Scientist: The target is a MarR family transcriptional regulator from Alphaproteobacteria: MSGQREKMREEVRFRVLRLLEENPELSQRELAARVGVSVGGMHYVLNALVQKGLVKLGNFTASDDRRRYAYILTPKGLSAKAALTSRFLRRKLEEYEALKAEIEALQQEVDAQSDAERASIETPPERTAPAKSAKAGRT

The starting minibinder is: PSGATEEEILAALKEMMEAYHEFWDNAEANGGEIPEEEYEEFMAEQRERAAAVGLTLAEALDELFDLSQ

Folding the sequences together gives this model.
Amino acid sequence: MSGQREKMREEVRFRVLRLLEENPELSQRELAARVGVSVGGMHYVLNALVQKGLVKLGNFTASDDRRRYAYILTPKGLSAKAALTSRFLRRKLEEYEALKAEIEALQQEVDAQSDAERASIETPPERTAPAKSAKAGRT
Amino acid sequence: PSGATEEEILAALKEMMEAYHEFWDNAEANGGEIPEEEYEEFMAEQRERAAAVGLTLAEALDELFDLSQ
């Protein structure tokens, strides 16, 4: 259970950092939708990233003009994203190998079923008329 | 005090959860605009709540995320 929670947190952090690197003006609601977590969960993730120094809020309202704030990766955040990229890739490769093995096992089961069906169909002997050959002698 | 019980920690986390919902719902209603001073004051308040039960704010937020899943 705890290992699964840590894996989920790391995956969410990675996806959030990646999305923010590409588009720092995404809202928390938009991030939550793209990552697939609740808006409340996204509040916690984003604020944890800020507390860890990986992300900072930029473009606060500073004048009469209203401006949307942006979540900006710090240099520490870029380094953390790079480390998470390697970790996430390794996990995805492990999942791929497991899925590949499962698919190979299922394929072998299908092949075994086809072989059994083919053997059952091909088992009936050809019915030739041996009596005709035995009696063909006339003459 | 150090050594907060699990029940005391969960109570503090619940209070923080409610505070986060209120703060960010208000911010979202304002088009996502947050004065920096308001943000820093809110975070300082949450840091104090976490510290009261022996957690850093980052640790508390990780726990809140786990509970939200």

All structures and binding effects here are computed predictions, not measurements.

What does F to E at binder position 65 do?

Colleague: F65, in helix 3, rests against target R9, V12, V37, G41 and V45. The mutant is predicted to bind worse. Glutamate keeps R9 and V45 and pairs with target R13, but that salt bridge probably cannot replace a ring covering a largely nonpolar patch.

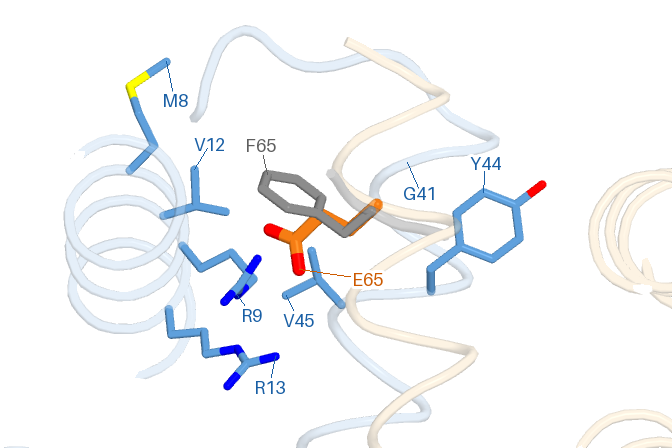
F to E at position 65, old side chain gray and new orange, with target residues including R9, R13 and V45 in blue. These views use one predicted model apiece and draw its polar contacts as dashes; a bond that most other predictions lack is treated as absent in the text.

Scientist: And H to Y at position 21?

Colleague: H21, in helix 1, grazes target G40 and Y44. The modelled interaction gets weaker. Tyrosine finds no lasting contact, perhaps because its larger ring fits less well.

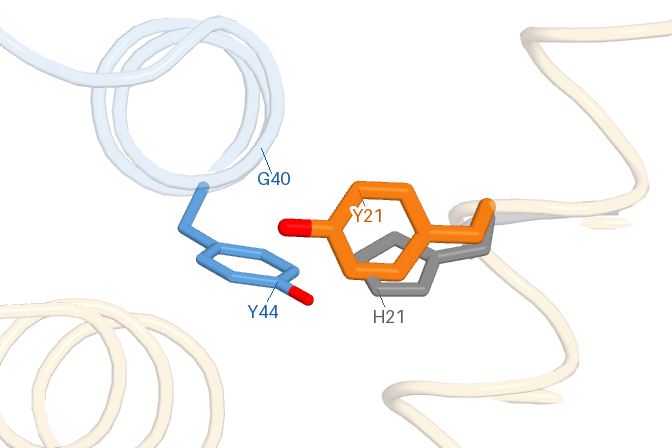
H to Y at position 21, beside target G40 and Y44.

Scientist: What about I to V at position 34?

Colleague: This loop isoleucine touches target Y69. Predicted binding is about the same, so isoleucine stays. Valine has no stable contact, but the binder also sits differently, which obscures the side chain's own role.

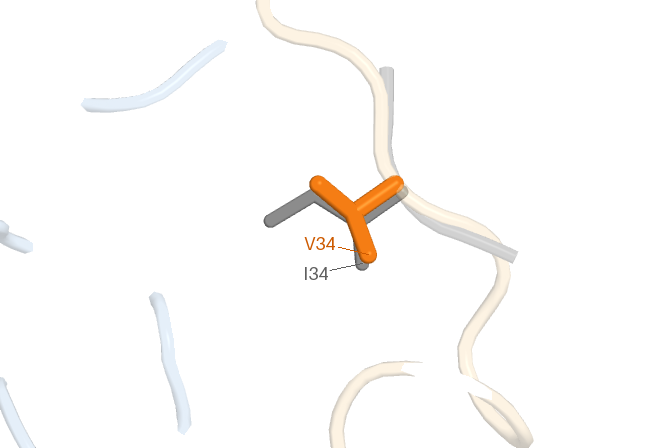
I to V at position 34, with the old binder overlaid on the new pose.

Scientist: S to H at position 68?

Colleague: S68, in helix 3, lies against target Y44. This variant is predicted to bind worse. Histidine instead touches and hydrogen-bonds to target Y69, while binder F65 loses target V12 and V37, which may outweigh the new bond.

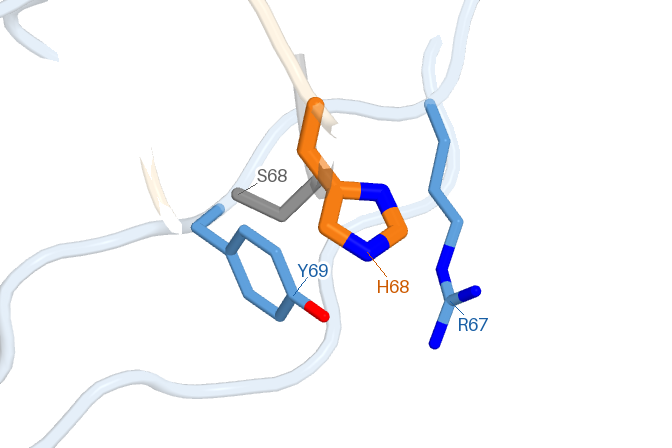
S to H at position 68, near target R67 and Y69, with the old binder overlaid on the new pose.

Scientist: How does L to M at position 64 fare?

Colleague: L64, also in helix 3, meets target Y44. The modelled interaction gets stronger, and this becomes the working design. Methionine has the same partner, so contacts alone don't explain the gain; its flexible chain may fit the ring more closely.

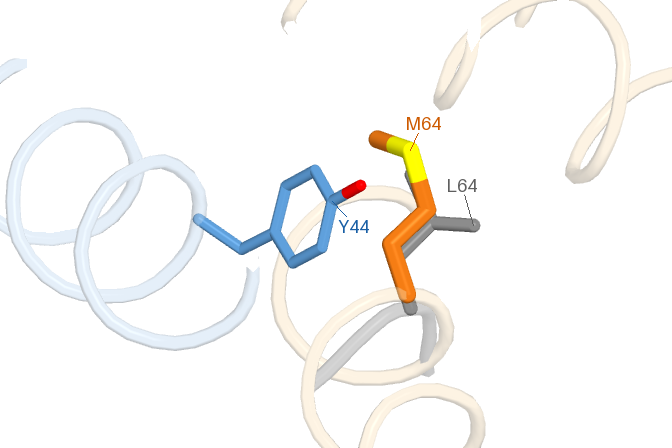
L to M at position 64, beside target Y44.

Scientist: What follows from E to Q at position 36?

Colleague: In the working design, E36 in helix 2 has no consistent target partner. The mutant is predicted to bind better, so Q36 is kept alongside M64. Glutamine settles against target F60, plausibly because a neutral amide suits an aromatic surface better than a charge does. Elsewhere, binder W24 gains target L57, binder D25 replaces E28 in pairing with target R29, and E28 hydrogen-bonds to target Y69.

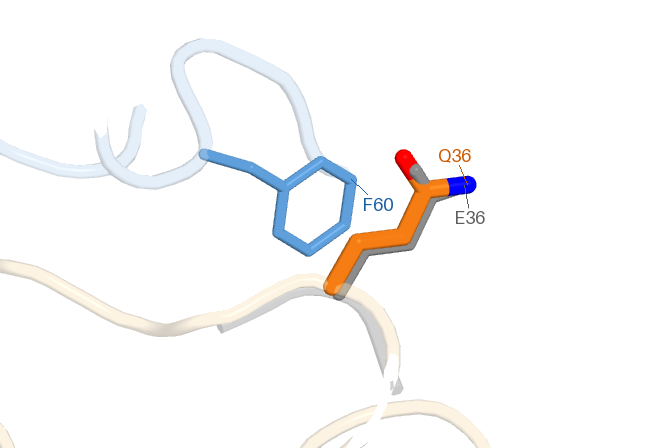
E to Q at position 36, beside target F60.

Scientist: And G to Y at position 31?

Colleague: This loop glycine only brushes target R68. The modelled interaction weakens. Tyrosine adds no firmer contact, while binder E28 loses its salt bridge to R68, and binder E28 and G32 lose hydrogen bonds to target Y69. Glycine may allow a loop shape that supports those bonds.

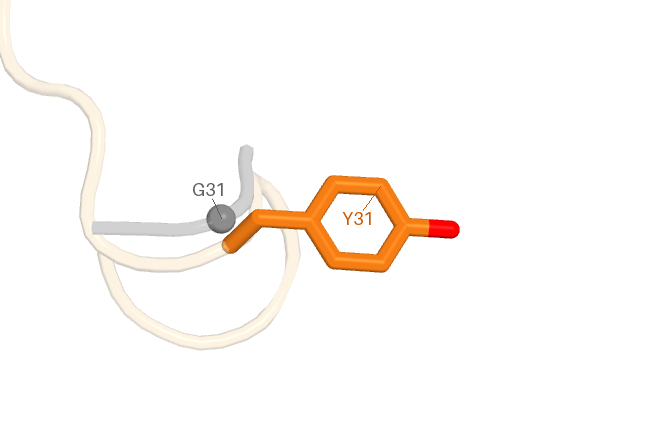
G to Y at binder position 31.

Scientist: The next step is M to Y at position 64. What happens?

Colleague: M64 leans on target Y44. With tyrosine, the design is predicted to bind far worse. It still meets Y44, but binder W24, D25 and E28 lose their respective contacts with target Q28, R29 and Y69. A bulky, rigid ring here may shift the binder.

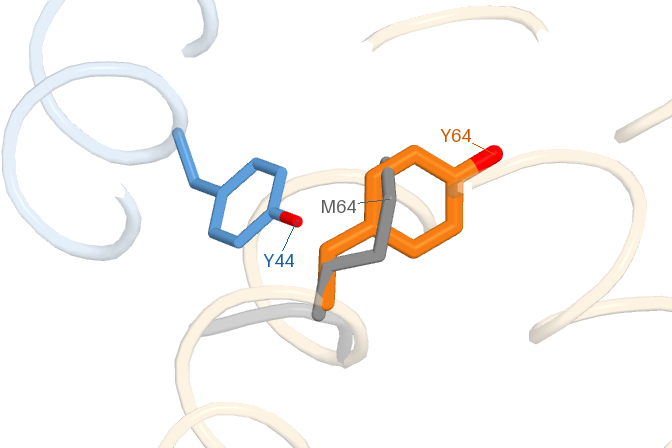
M to Y at position 64, beside target Y44.

Scientist: What about F to L at position 65?

Colleague: F65 still spans target R9, V12, V37, G41 and V45. The modelled interaction gets weaker. Leucine reaches only G41 and V45. Taken with the glutamate result, this suggests the patch needs breadth as well as nonpolar character.

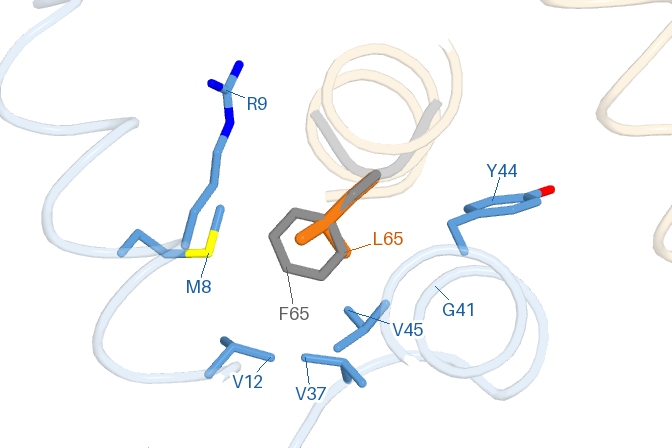
F to L at position 65, with target residues including V12, V37, G41 and V45.

Scientist: L to Y at binder position 57?

Colleague: This helix 3 leucine contacts target Q51. The variant is predicted to bind worse. Tyrosine retains Q51, but binder W24 loses target Q28 and L57, and binder D25 loses its salt bridge. The added bulk may unsettle the fit elsewhere.

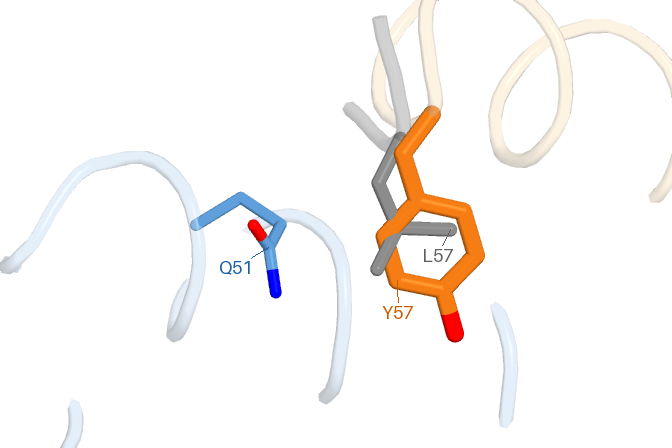
L to Y at binder position 57, beside target Q51.

Scientist: What does L to R at position 61 do?

Colleague: L61, in helix 3, nestles against target Y44, N47 and A48. The modelled interaction becomes far weaker. Arginine hydrogen-bonds to target N47 and Q51 and keeps A48, but leaves Y44. Those bonds probably cannot repay the lost nonpolar contact and the cost of burying a charge.

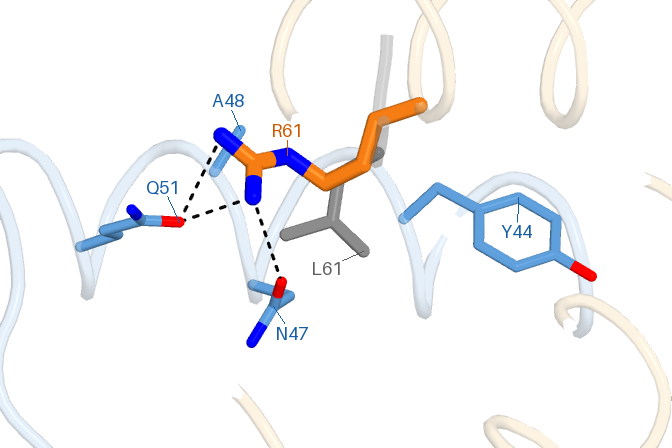
L to R at position 61, with target Y44, N47, A48 and Q51.

Scientist: And P to S at position 1?

Colleague: P1, at the binder's tip, has no regular contact with the target. Predicted binding is essentially unchanged, and proline stays. Serine finds no partner either, which likely explains the result.

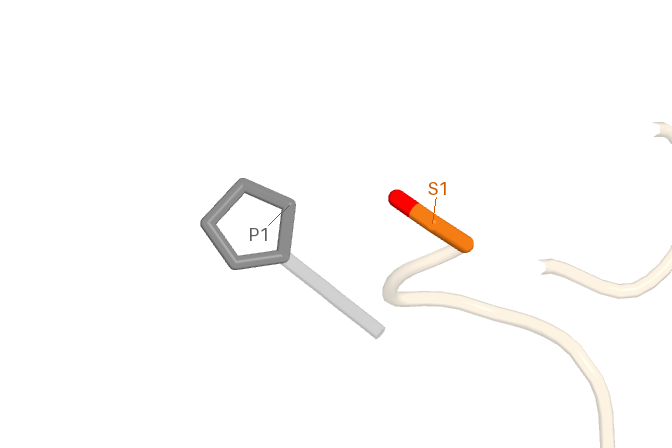
P to S at position 1, with the old binder overlaid on the new pose.

Scientist: How about W to T at position 24?

Colleague: W24, in helix 1, touches target Q28, H43, L57 and Y69. This mutant is predicted to bind far worse. Threonine retains only H43 and is presumably too short to bridge the target's helices and strands.

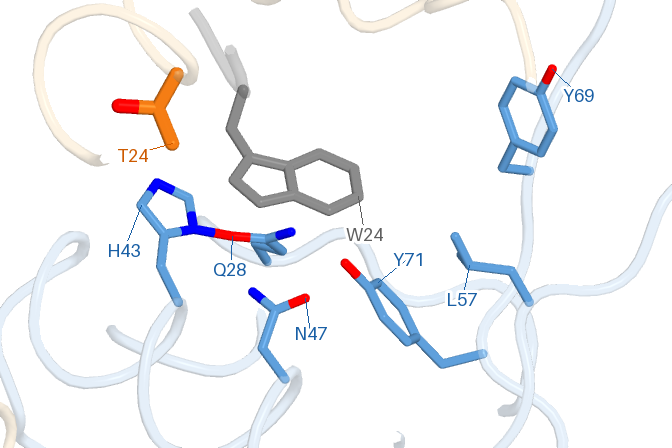
W to T at position 24, with target residues including Q28, H43, L57 and Y69.

Scientist: What comes of I to S at position 34?

Colleague: I34 now rests on target F60 and Y69, and its backbone hydrogen-bonds to target T61. The modelled interaction gets weaker. Serine hydrogen-bonds to Y69 but gives up F60 and T61, suggesting that a small polar group serves this aromatic surface less well than a nonpolar one.

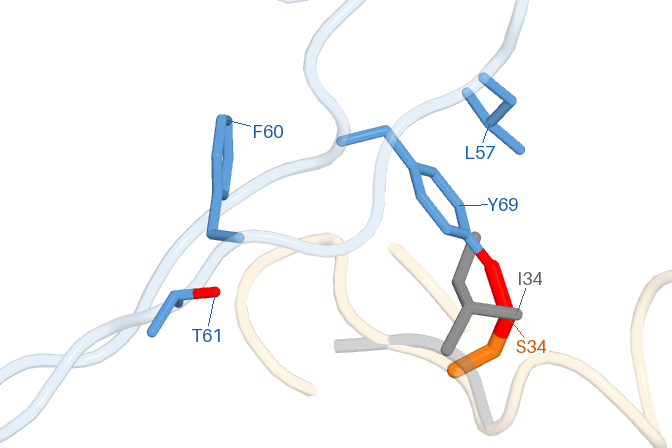
I to S at position 34, with target L57, F60, T61 and Y69.

Scientist: M to K at position 17?

Colleague: M17, in helix 1, lies against target Y44. The design is predicted to bind far worse. Lysine still touches Y44, and binder W24 loses target L57. These contacts hardly explain so large an effect; placing a charge among the nonpolar groups around Y44 may be costly.

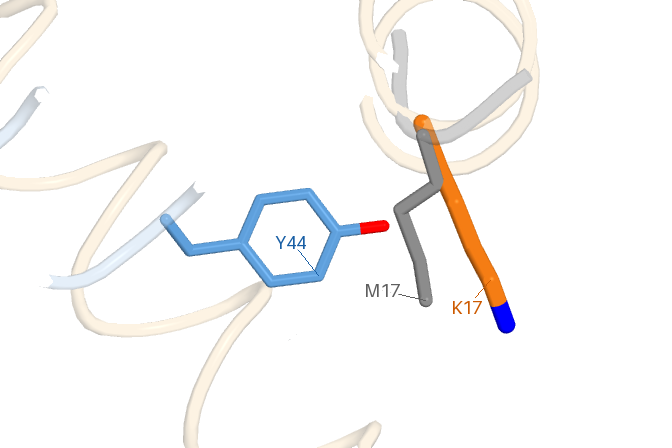
M to K at position 17, beside target Y44.

Scientist: And W to Y at position 24?

Colleague: Tryptophan's partners remain target Q28, H43, L57 and Y69. The modelled interaction gets stronger, and the mutation joins the working design. Tyrosine keeps all but L57 and adds hydrogen bonds to target N47 and Y71. It seems to preserve the reach that threonine lacks while supplying a well-placed hydroxyl. Binder E33 also gains a salt bridge to target R67, though binder D25 and E28 lose theirs.

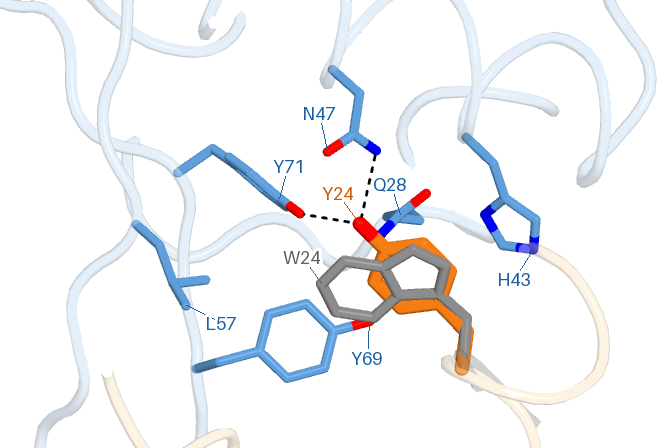
W to Y at position 24, with target residues including H43, N47, Y69 and Y71.

Scientist: What about Y to S at position 20?

Colleague: Y20, in helix 1, contacts target Y44 and N47. Predicted binding stays about level, so tyrosine remains. Serine only skims target H43 and Y44, but binder Y39 and M43 pick up target V50 and N47 respectively, which may compensate.

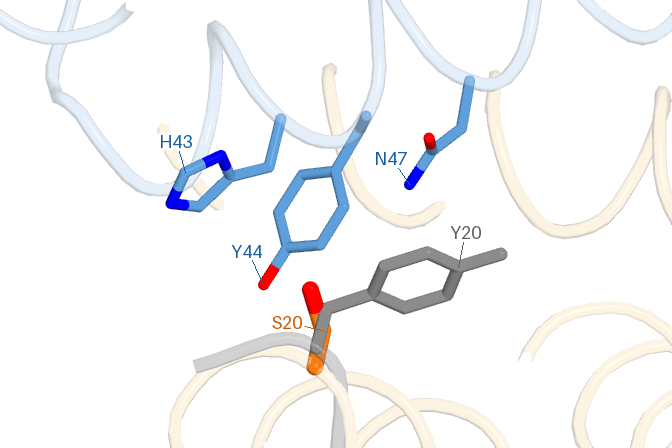
Y to S at position 20, with target H43, Y44 and N47.

Scientist: Which design comes out best overall?

Colleague: The one combining L to M at position 64, E to Q at position 36 and W to Y at position 24. It is predicted to bind far better than the start, with a confidently modelled interface: PSGATEEEILAALKEMMEAYHEFYDNAEANGGEIPQEEYEEFMAEQRERAAAVGLTLAEALDEMFDLSQ

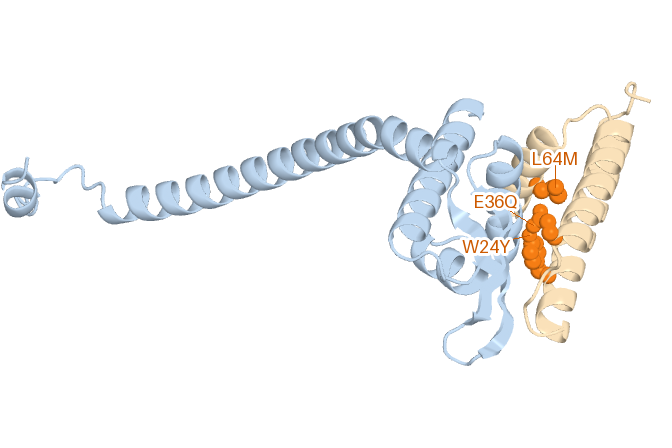
The final complex, target pale blue and binder pale orange, with side chains that differ from the start as orange spheres.

Scientist: So what does this target want from a binder?

Colleague: The predictions favor nonpolar side chains around target Y44, supplied by binder M17, L61 and M64, and a broad ring at binder position 65 over target V12, V37 and V45. At binder position 24 they favor an aromatic that can also hydrogen-bond to target N47 and Y71. A neutral amide suits position 36, a branched nonpolar residue 34, and glycine 31, while positions 1 and 20 tolerate serine.

They disfavor the charges tried at binder positions 17, 61 and 65, small polar residues at 24 and 34, and the larger rings tried at 21, 31, 57, 64 and 68. In these models, a new hydrogen bond is most promising when the existing packing largely survives.